Target, the DUF6916 domain-containing protein from Undibacterium: MTISLSLFQAHTGSCFDIFFDNQQQLRLQLQEVSQKPCEPGYQAFSLLFFCDGIYQLEQNTYPLQHPELGENMIFLVPVAQQGTGVLYQATYYIKAE

Starting binder, an 81-residue minibinder: QNLRLPGFGSEGYVVGASVFLFRQFLESKDLSDEEKEKLIKLFREKALKVYEKIKESYPGDPDFPFVVFFEVLEEIKPLIQ

Backbone model:
């Protein structure tokens, strides 16, 4: 699947899953897609994911599974707490379509 | 109401995200893996310096990685073409 701003915008509010070898699963909800100003020919944007629970992901690249988008390797940075969970940011700078 | 995590805005998070943005930029370039890794090393060195220079101006700003990325990119872009 080719990553793009419009593709993520179309799936705002949907959930992605990370599956671990110990049969644990984390579910992340895509809460926000934010476009950033950038030079023509590129798209700069960020994604905000929410993951509830007591476990916090370290900054790393994870295989996020989605029923429509399939598997995407997404670099996540923990940025804030929200209630009992954590917000994670992914950042992109890729060619425009 | 969102609360910031300990370490958010730190060198590791900001520079790491900025380097990731640069790796994405390099994906569109016709460069060998060796050439890309040399450029990534250079980018990281410059990103650390930019971070230290401007960190007091952007405390906790979610756009901080983009600010670092764009500033360093302007220095490095001429070396790629």
């Amino acid at each position: 699947m080719t990553i793009s701003l419009s593709l993520f915008q179309a799936h705002t509010g949907s959930c992605f899953d990370i599956f671990f070898d110990n049969q644990q699963q984390l579910r992340l909800q895509l809460q926000e897609v934010s476009q950033k100003p950038c030079e023509p020919g590129y798209q700069a944007f960020s994604l905000l994911f929410f993951c509830d629970g007591i476990y916090q992901l370290e900054q790393n690249t994870y295989p996020l599974q989605h029923p429509e988008l399939g598997e995407n390797m997404i670099f996540l940075v923990p940025v804030a707490q929200q209630g009992t969970g954590v917000l994670y940011q992914a950042t992109y700078y890729i060619k425009a379509e | 109401q969102n609360l910031r995590l300990p370490g958010f805005g730190s060198e590791g998070y900001v520079v790491g995200a900025s380097v990731f943005l640069f790796r994405q930029f390099l994906e569109s370039k016709d460069l060998s893996d060796e050439e890309k890794e040399k450029l990534i090393k250079l980018f990281r060195e410059k990103a650390l310096k930019v971070y230290e220079k401007i960190k007091e101006s952007y405390p906790g700003d979610p756009d901080f990685p983009f600010v670092v990325f764009f500033e360093v990119l302007e220095e490095i872009k001429p070396l790629i073409q």

The binder meets a largely stranded face of the target. Target residues Tyr42, Ala44, Phe45, Phe75, Val77, Val79, Thr91, Tyr92 and Tyr93 give this face a greasy, aromatic character. Around it lie polar and charged groups, including target Gln59, Gln81, Gln89, Lys36 and Glu39.

The binder reaches this face with three parts. Its opening loop lies along target residues 78 to 81, with binder Leu5 and Phe8 in contact. Its helix 1 sets binder Tyr13, Phe20, Leu21, Gln24 and Phe25 against the strands. Its helix 3 adds binder Phe66, Phe69 and Phe70, while binder Asp63 and Lys77 form salt bridges with target Lys36 and Glu39.

Nothing here was measured in a laboratory: the structures are computed, and each effect is called from how a structure prediction model rates the interface. Each trial changes the best design so far.

### Trial 1: Pro6→Leu

What happens to predicted binding in the Pro6→Leu variant?

Result: It likely goes down, plainly. Binder residue 6 sits in the opening loop, where proline has no steady target contact. Leucine does gain contacts, with target Ala80 and Gln81, but neighbouring binder Leu5 loses target Pro78 and Val79, and binder Asn2 loses target Leu87. The new contacts probably don't repay those losses. The starting design remains the best design so far.

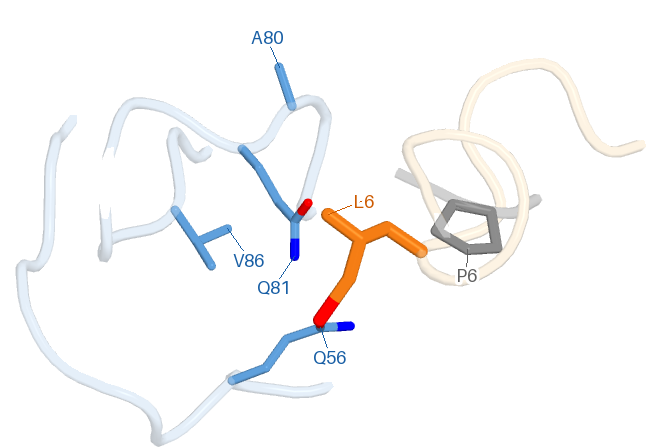
Close-up of Pro6→Leu, with the old side chain in gray, the new one in orange and target residues Gln56, Ala80, Gln81 and Val86 in blue. Dashes in these pictures mark polar contacts in a single prediction; only those that persist from model to model count as bonds in the text.

### Trial 2: Gly12→Lys

Would the Gly12→Lys variant be a stronger or a weaker candidate for binding the target?

Result: Neither; it seems equivalent by prediction. Binder residue 12 lies near the start of helix 1, and its backbone hydrogen-bonds to target Gln59. That bond survives the mutation, and the lysine side chain also rests against Gln59. The extra contact is with a polar, uncharged residue, which may be why it adds little. The best design so far is unchanged.

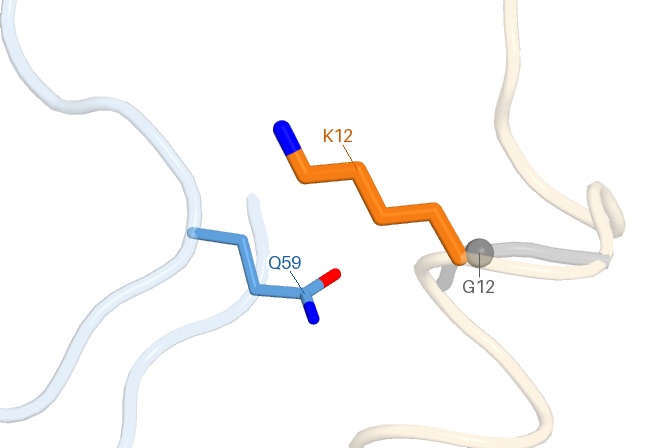
Close-up of Gly12→Lys, with target residue Gln59.

### Trial 3: Leu21→Ile

How would you characterise the impact of Leu21→Ile on the modelled bound state?

Result: The bound state is destabilised, by a large predicted margin. Binder Leu21, on helix 1, touches target Thr91, Tyr92 and Tyr93. Isoleucine keeps Thr91 and Tyr93 but loses Tyr92, and binder Phe70 loses target Cys38. Since the two side chains are equally greasy and equal in size, the difference in shape is the likely cause. The mutation is not carried forward.

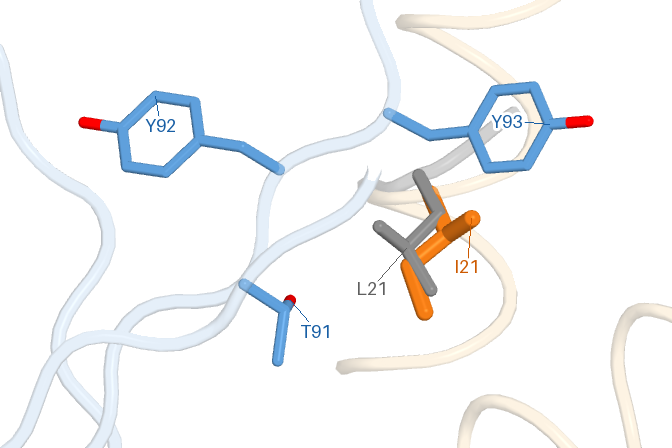
Close-up of Leu21→Ile, with target residues Thr91, Tyr92 and Tyr93.

### Trial 4: Ser28→Thr

If Ser28→Thr went into the binder, would the predicted complex be more or less stable?

Result: More stable, by a plain margin. Binder Ser28, towards the end of helix 1, touches only target Lys95. Threonine keeps that contact, and also packs against target Tyr42 and hydrogen-bonds to it. Threonine's extra methyl group probably helps it fill the space beside the tyrosine. This variant becomes the best design so far, and Thr28 is carried forward.

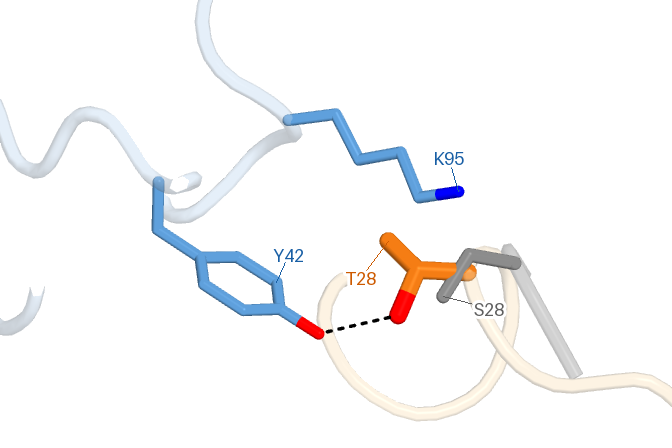
Close-up of Ser28→Thr, with target residues Tyr42 and Lys95.

### Trial 5: Phe20→His

Tag the Phe20→His variant with one of: better, worse, tie.

Result: Better, the prediction says, and plainly so. Binder residue 20 is on helix 1 and touches target Phe75 both before and after. Elsewhere the listed changes look unfavourable: binder Gly12 loses its backbone hydrogen bond to target Gln59, and binder Glu74 comes near the like-charged target Glu39. The contacts therefore don't explain the gain. His20 joins Thr28 in the best design so far.

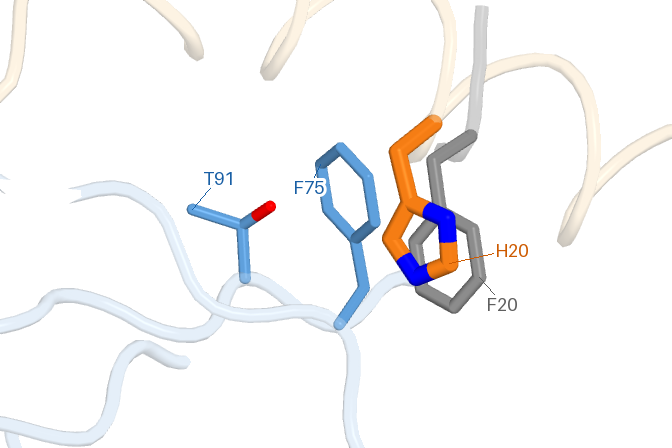
Close-up of Phe20→His, with target residues Phe75 and Thr91.

### Trial 6: Leu21→Val

What happens to predicted binding in the Leu21→Val variant?

Result: It likely goes down, and by a lot. Binder Leu21 touches target Thr91, Tyr92 and Tyr93, whereas valine holds only Tyr93. Binder Phe66 and Leu73 also lose contacts, with target Ser46 and Tyr93 respectively. Valine is greasy but smaller, so it probably covers too little of this surface. The best design so far keeps Leu21.

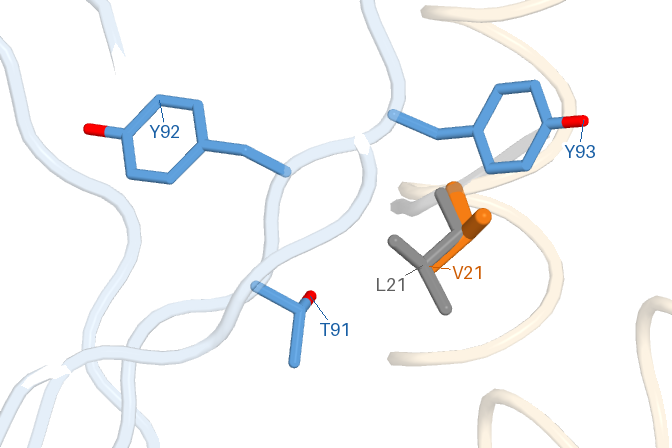
Close-up of Leu21→Val, with target residues Thr91, Tyr92 and Tyr93.

### Trial 7: Leu21→Ala

Would the Leu21→Ala variant be a stronger or a weaker candidate for binding the target?

Result: Weaker, it seems, with a large predicted loss. Alanine at binder position 21 only grazes target Thr91 and Tyr93 and no longer reaches Tyr92. A new hydrogen bond from binder Lys29 to target Tyr42 doesn't rescue the variant. The likely reason is size: alanine is too small to replace leucine's greasy contact. Leu21 stays.

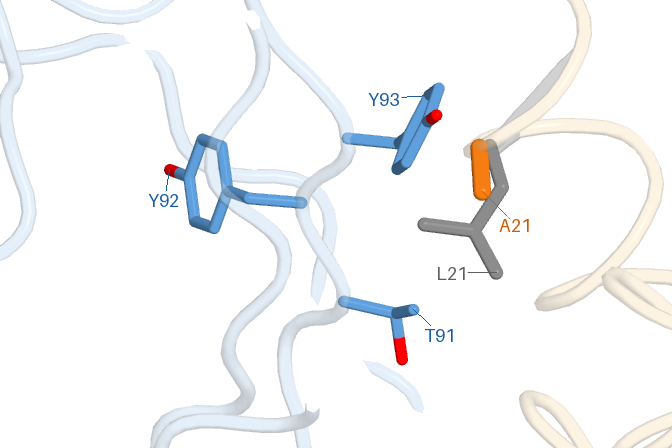
Close-up of Leu21→Ala, with target residues Thr91, Tyr92 and Tyr93.

### Trial 8: Ala17→Val

How would you characterise the impact of Ala17→Val on the modelled bound state?

Result: The bound state is unaltered, as far as the prediction can tell. Binder Ala17, on helix 1, lies at the margin of contact with target Phe75, Val77 and Thr91. Valine makes a firmer contact with Thr91, and the side chain of binder His20 gains a hydrogen bond to that residue's backbone. Why these additions bring no benefit is not clear from the contacts. Ala17 stays in the best design so far.

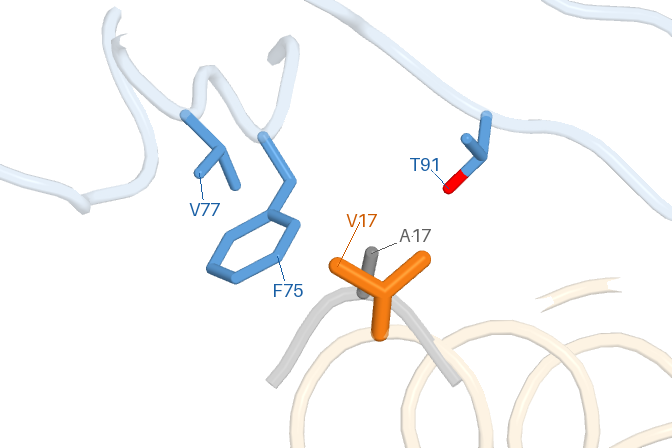
Close-up of Ala17→Val, with target residues Phe75, Val77 and Thr91.

### Trial 9: Leu21→Thr

If Leu21→Thr went into the binder, would the predicted complex be more or less stable?

Result: Less stable, by a plain margin. Threonine at binder position 21 hydrogen-bonds to target Thr91 and still touches target Tyr93, but the contact with Tyr92 is gone. Binder Phe70 and Leu73 also lose contacts, with target Cys38 and Tyr93. A small, partly polar side chain probably gives up more greasy contact than its hydrogen bond returns. Leu21 stays.

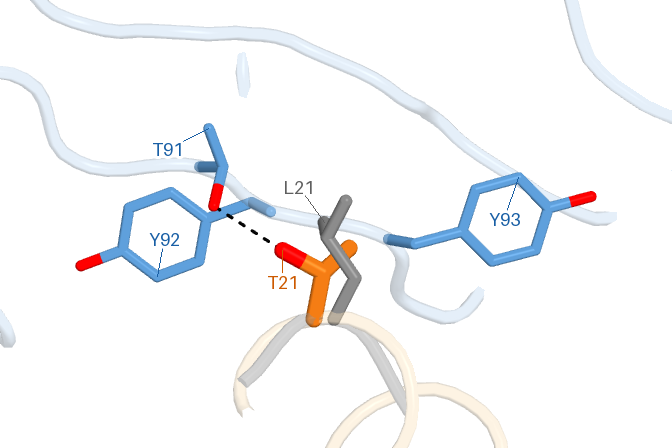
Close-up of Leu21→Thr, with target residues Thr91, Tyr92 and Tyr93.

### Trial 10: Asn2→Ser

Tag the Asn2→Ser variant with one of: better, worse, tie.

Result: Tie, by prediction. Binder Asn2, near the start of the opening loop, makes only marginal contact with target Gln81 and Gly83 in the best design so far. Serine makes no steady contact at all, and binder Leu73 loses its contact with target Tyr93. With so little resting on this side chain, a smaller polar one probably costs little. Asn2 is kept.

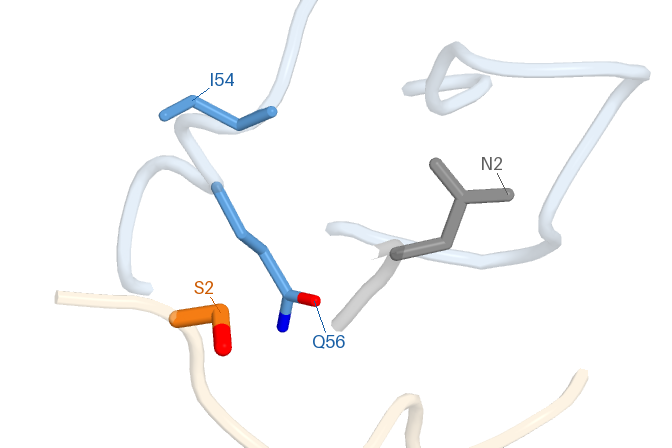
Close-up of Asn2→Ser, the old binder laid onto the new pose, with target residues Ile54 and Gln56.

### Trial 11: Glu74→Asp

What happens to predicted binding in the Glu74→Asp variant?

Result: It likely stays put. Binder Glu74, on helix 3, sits near target Glu39, which carries the same negative charge. Aspartate is shorter and has no steady target contact, so the close approach of like charges disappears. That relief brings no visible gain, which suggests the repulsion was minor. Glu74 remains in the best design so far.

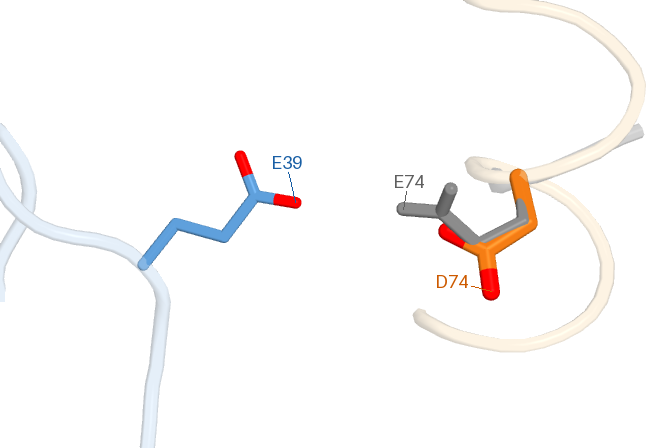
Close-up of Glu74→Asp, with target residue Glu39.

### Trial 12: Phe70→Leu

Would the Phe70→Leu variant be a stronger or a weaker candidate for binding the target?

Result: Weaker, it seems, by a plain predicted margin. Binder Phe70, on helix 3, touches target Cys38 and Tyr93. Leucine keeps Tyr93 but loses Cys38, while binder Phe66 loses target Ser46 and binder Leu73 loses Tyr93. Leucine is greasy too, but smaller and not aromatic, so it probably covers less of the site. Phe70 stays.

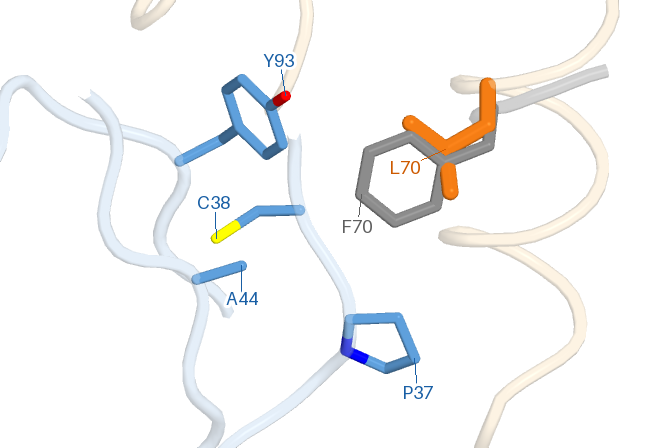
Close-up of Phe70→Leu, with target residues Pro37, Cys38, Ala44 and Tyr93.

### Trial 13: Lys77→Ser

How would you characterise the impact of Lys77→Ser on the modelled bound state?

Result: The bound state is unaltered, on this prediction. Binder Lys77, on helix 3, forms a salt bridge with target Glu39. Serine has no charge and makes no steady target contact, so the bridge is lost. Binder Tyr13 gains target Gln59, and binder Glu74 no longer sits close to Glu39. The salt bridge probably contributes little overall. Lys77 is kept.

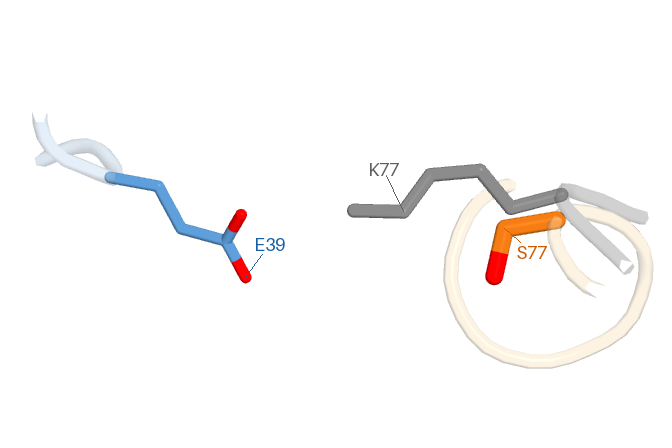
Close-up of Lys77→Ser, with target residue Glu39.

### Trial 14: Arg4→Asn

If Arg4→Asn went into the binder, would the predicted complex be more or less stable?

Result: About equally stable. Binder Arg4 is in the opening loop but has no steady contact with the target, and neither does the asparagine that replaces it. Removing a positive charge probably matters little where the side chain meets nothing. The best design so far keeps Arg4.

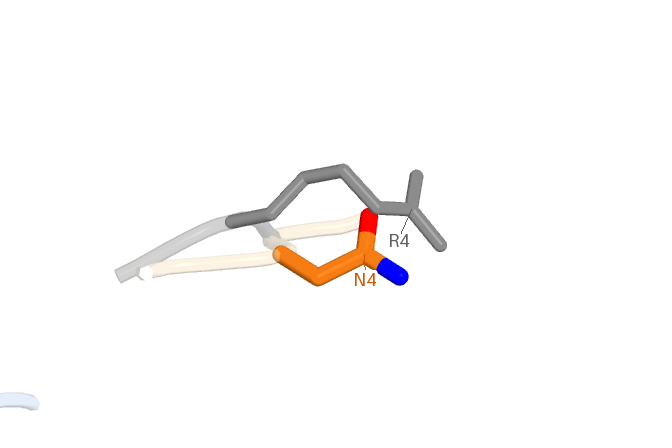
Close-up of Arg4→Asn, where no target residue is close enough to be drawn.

### Trial 15: Thr28→Ser

Tag the Thr28→Ser variant with one of: better, worse, tie.

Result: Worse, with a large predicted drop. This mutation restores the starting residue at binder position 28, now alongside His20. Serine holds target Lys95 but loses both the packing and the hydrogen bond with target Tyr42. Serine has a hydroxyl group too, so the methyl group it lacks is the likely difference. Thr28 stays.

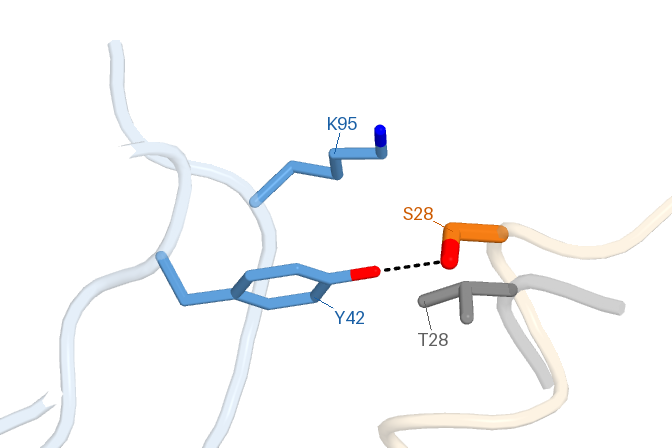
Close-up of Thr28→Ser, with target residues Tyr42 and Lys95.

### Trial 16: Pro62→Leu

What happens to predicted binding in the Pro62→Leu variant?

Result: It likely goes up, by a plain margin. Binder residue 62 lies in the loop just before helix 3, and its backbone hydrogen-bonds to target Gln89. Leucine keeps that bond and adds side-chain contact with target Leu48 and Val79. Binder Leu5 also gains a backbone-to-backbone hydrogen bond with Val79. A greasy side chain meeting greasy neighbours is the likely benefit. Leu62 joins Thr28 and His20 in the best design so far.

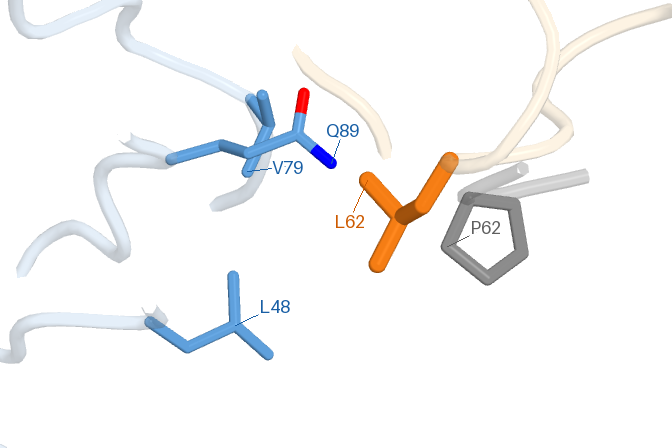
Close-up of Pro62→Leu, with target residues Leu48, Val79 and Gln89.

### Trial 17: Phe69→Asp

Would the Phe69→Asp variant be a stronger or a weaker candidate for binding the target?

Result: Weaker, it seems, and by a large predicted margin. Binder Phe69, on helix 3, packs against target Tyr93. Aspartate loses that contact, merely grazing target Gln89 and Thr91, and the whole binder shifts. Binder Lys29 gains a salt bridge with target Glu39, but the opening loop loses hydrogen bonds to target Gln81 and Gln82. A small charged group probably suits this aromatic spot poorly. Phe69 stays.

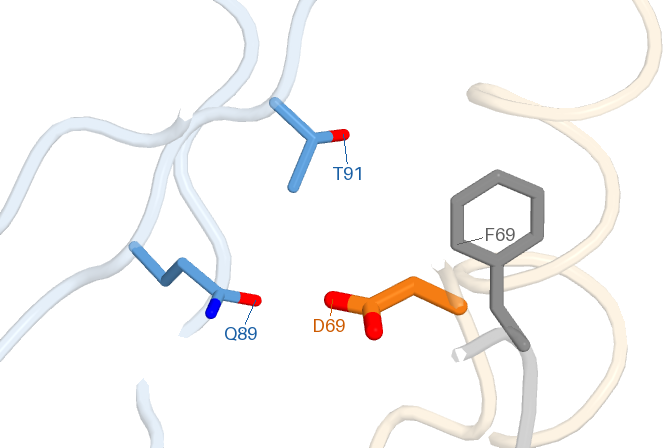
Close-up of Phe69→Asp, the old binder laid onto the new pose, with target residues Gln89 and Thr91.

### Trial 18: Lys77→Gln

How would you characterise the impact of Lys77→Gln on the modelled bound state?

Result: The bound state is unaltered, so far as predicted. Glutamine at binder position 77 is polar but uncharged, so the salt bridge with target Glu39 goes, as it does with serine. Binder Asn2 also loses its hydrogen bond to target Gln82. Again, the bridge seems dispensable. Lys77 is kept.

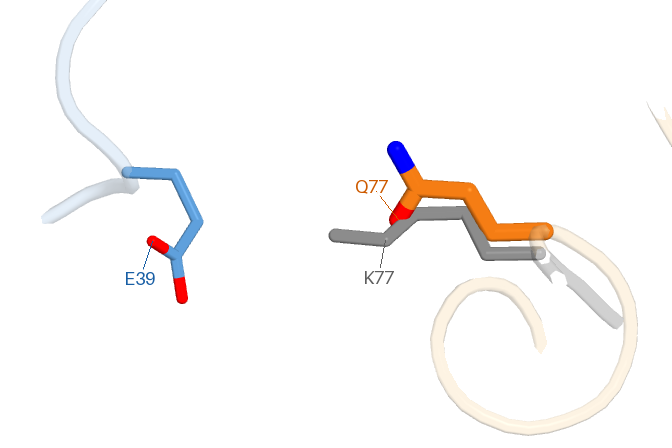
Close-up of Lys77→Gln, with target residue Glu39.

### Trial 19: His20→Asn

If His20→Asn went into the binder, would the predicted complex be more or less stable?

Result: About equally stable. Asparagine at binder position 20 still touches target Phe75, as histidine and phenylalanine do. Binder Gln24 loses target Ile94 and binder Phe66 loses target Ser46, with no visible penalty. An aromatic ring is probably not essential here. His20 stays in the best design so far.

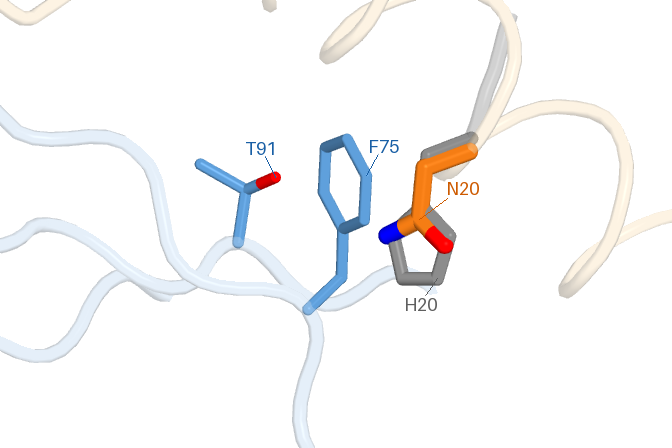
Close-up of His20→Asn, with target residues Phe75 and Thr91.

### The best design overall

The overall best carries Ser28→Thr, Phe20→His and Pro62→Leu, and is predicted to be far better than the starting design. The model is confident of its interface, though whether it really binds is unknown.

Final binder: QNLRLPGFGSEGYVVGASVHLFRQFLETKDLSDEEKEKLIKLFREKALKVYEKIKESYPGDLDFPFVVFFEVLEEIKPLIQ

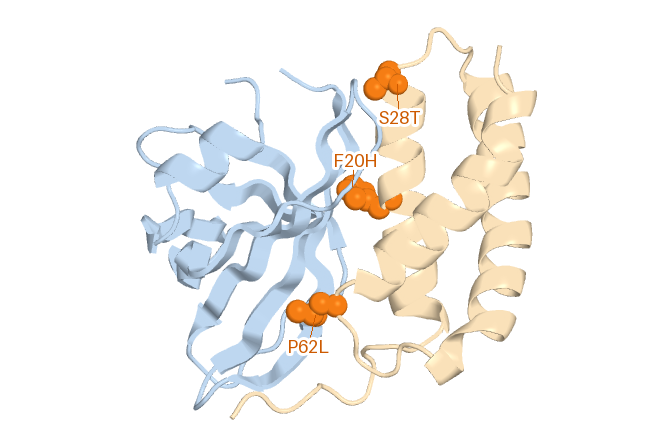
The whole final complex, target in pale blue and binder in pale orange, with side chains that differ from the start shown as orange spheres.

### What this target wants from a binder

The predictions favor a greasy core on helices 1 and 3, set against target Thr91, Tyr92 and Tyr93. Binder position 21 wants leucine: isoleucine, valine, alanine and threonine all lose target Tyr92 and all are predicted to be worse. Positions 69 and 70 favor phenylalanine, though only one replacement was tried at each.

Position 28 favors threonine beside target Tyr42, with serine the weaker choice in both directions of the swap. Position 62 favors leucine over proline, reaching target Leu48 and Val79. Position 20 favors histidine over phenylalanine, and asparagine does as well as histidine, but the contacts leave the reason open.

Other positions look forgiving. The mutations tried at binder residues 2, 4, 12, 17, 74 and 77 leave the prediction about level, so even the salt bridge to target Glu39 seems optional.

What to avoid, on these predictions, is trimming or reshaping Leu21, putting aspartate in place of Phe69, or replacing Pro6 with leucine, which gains contacts of its own while its neighbours lose theirs. A new contact is worth having only if the rest of the interface holds.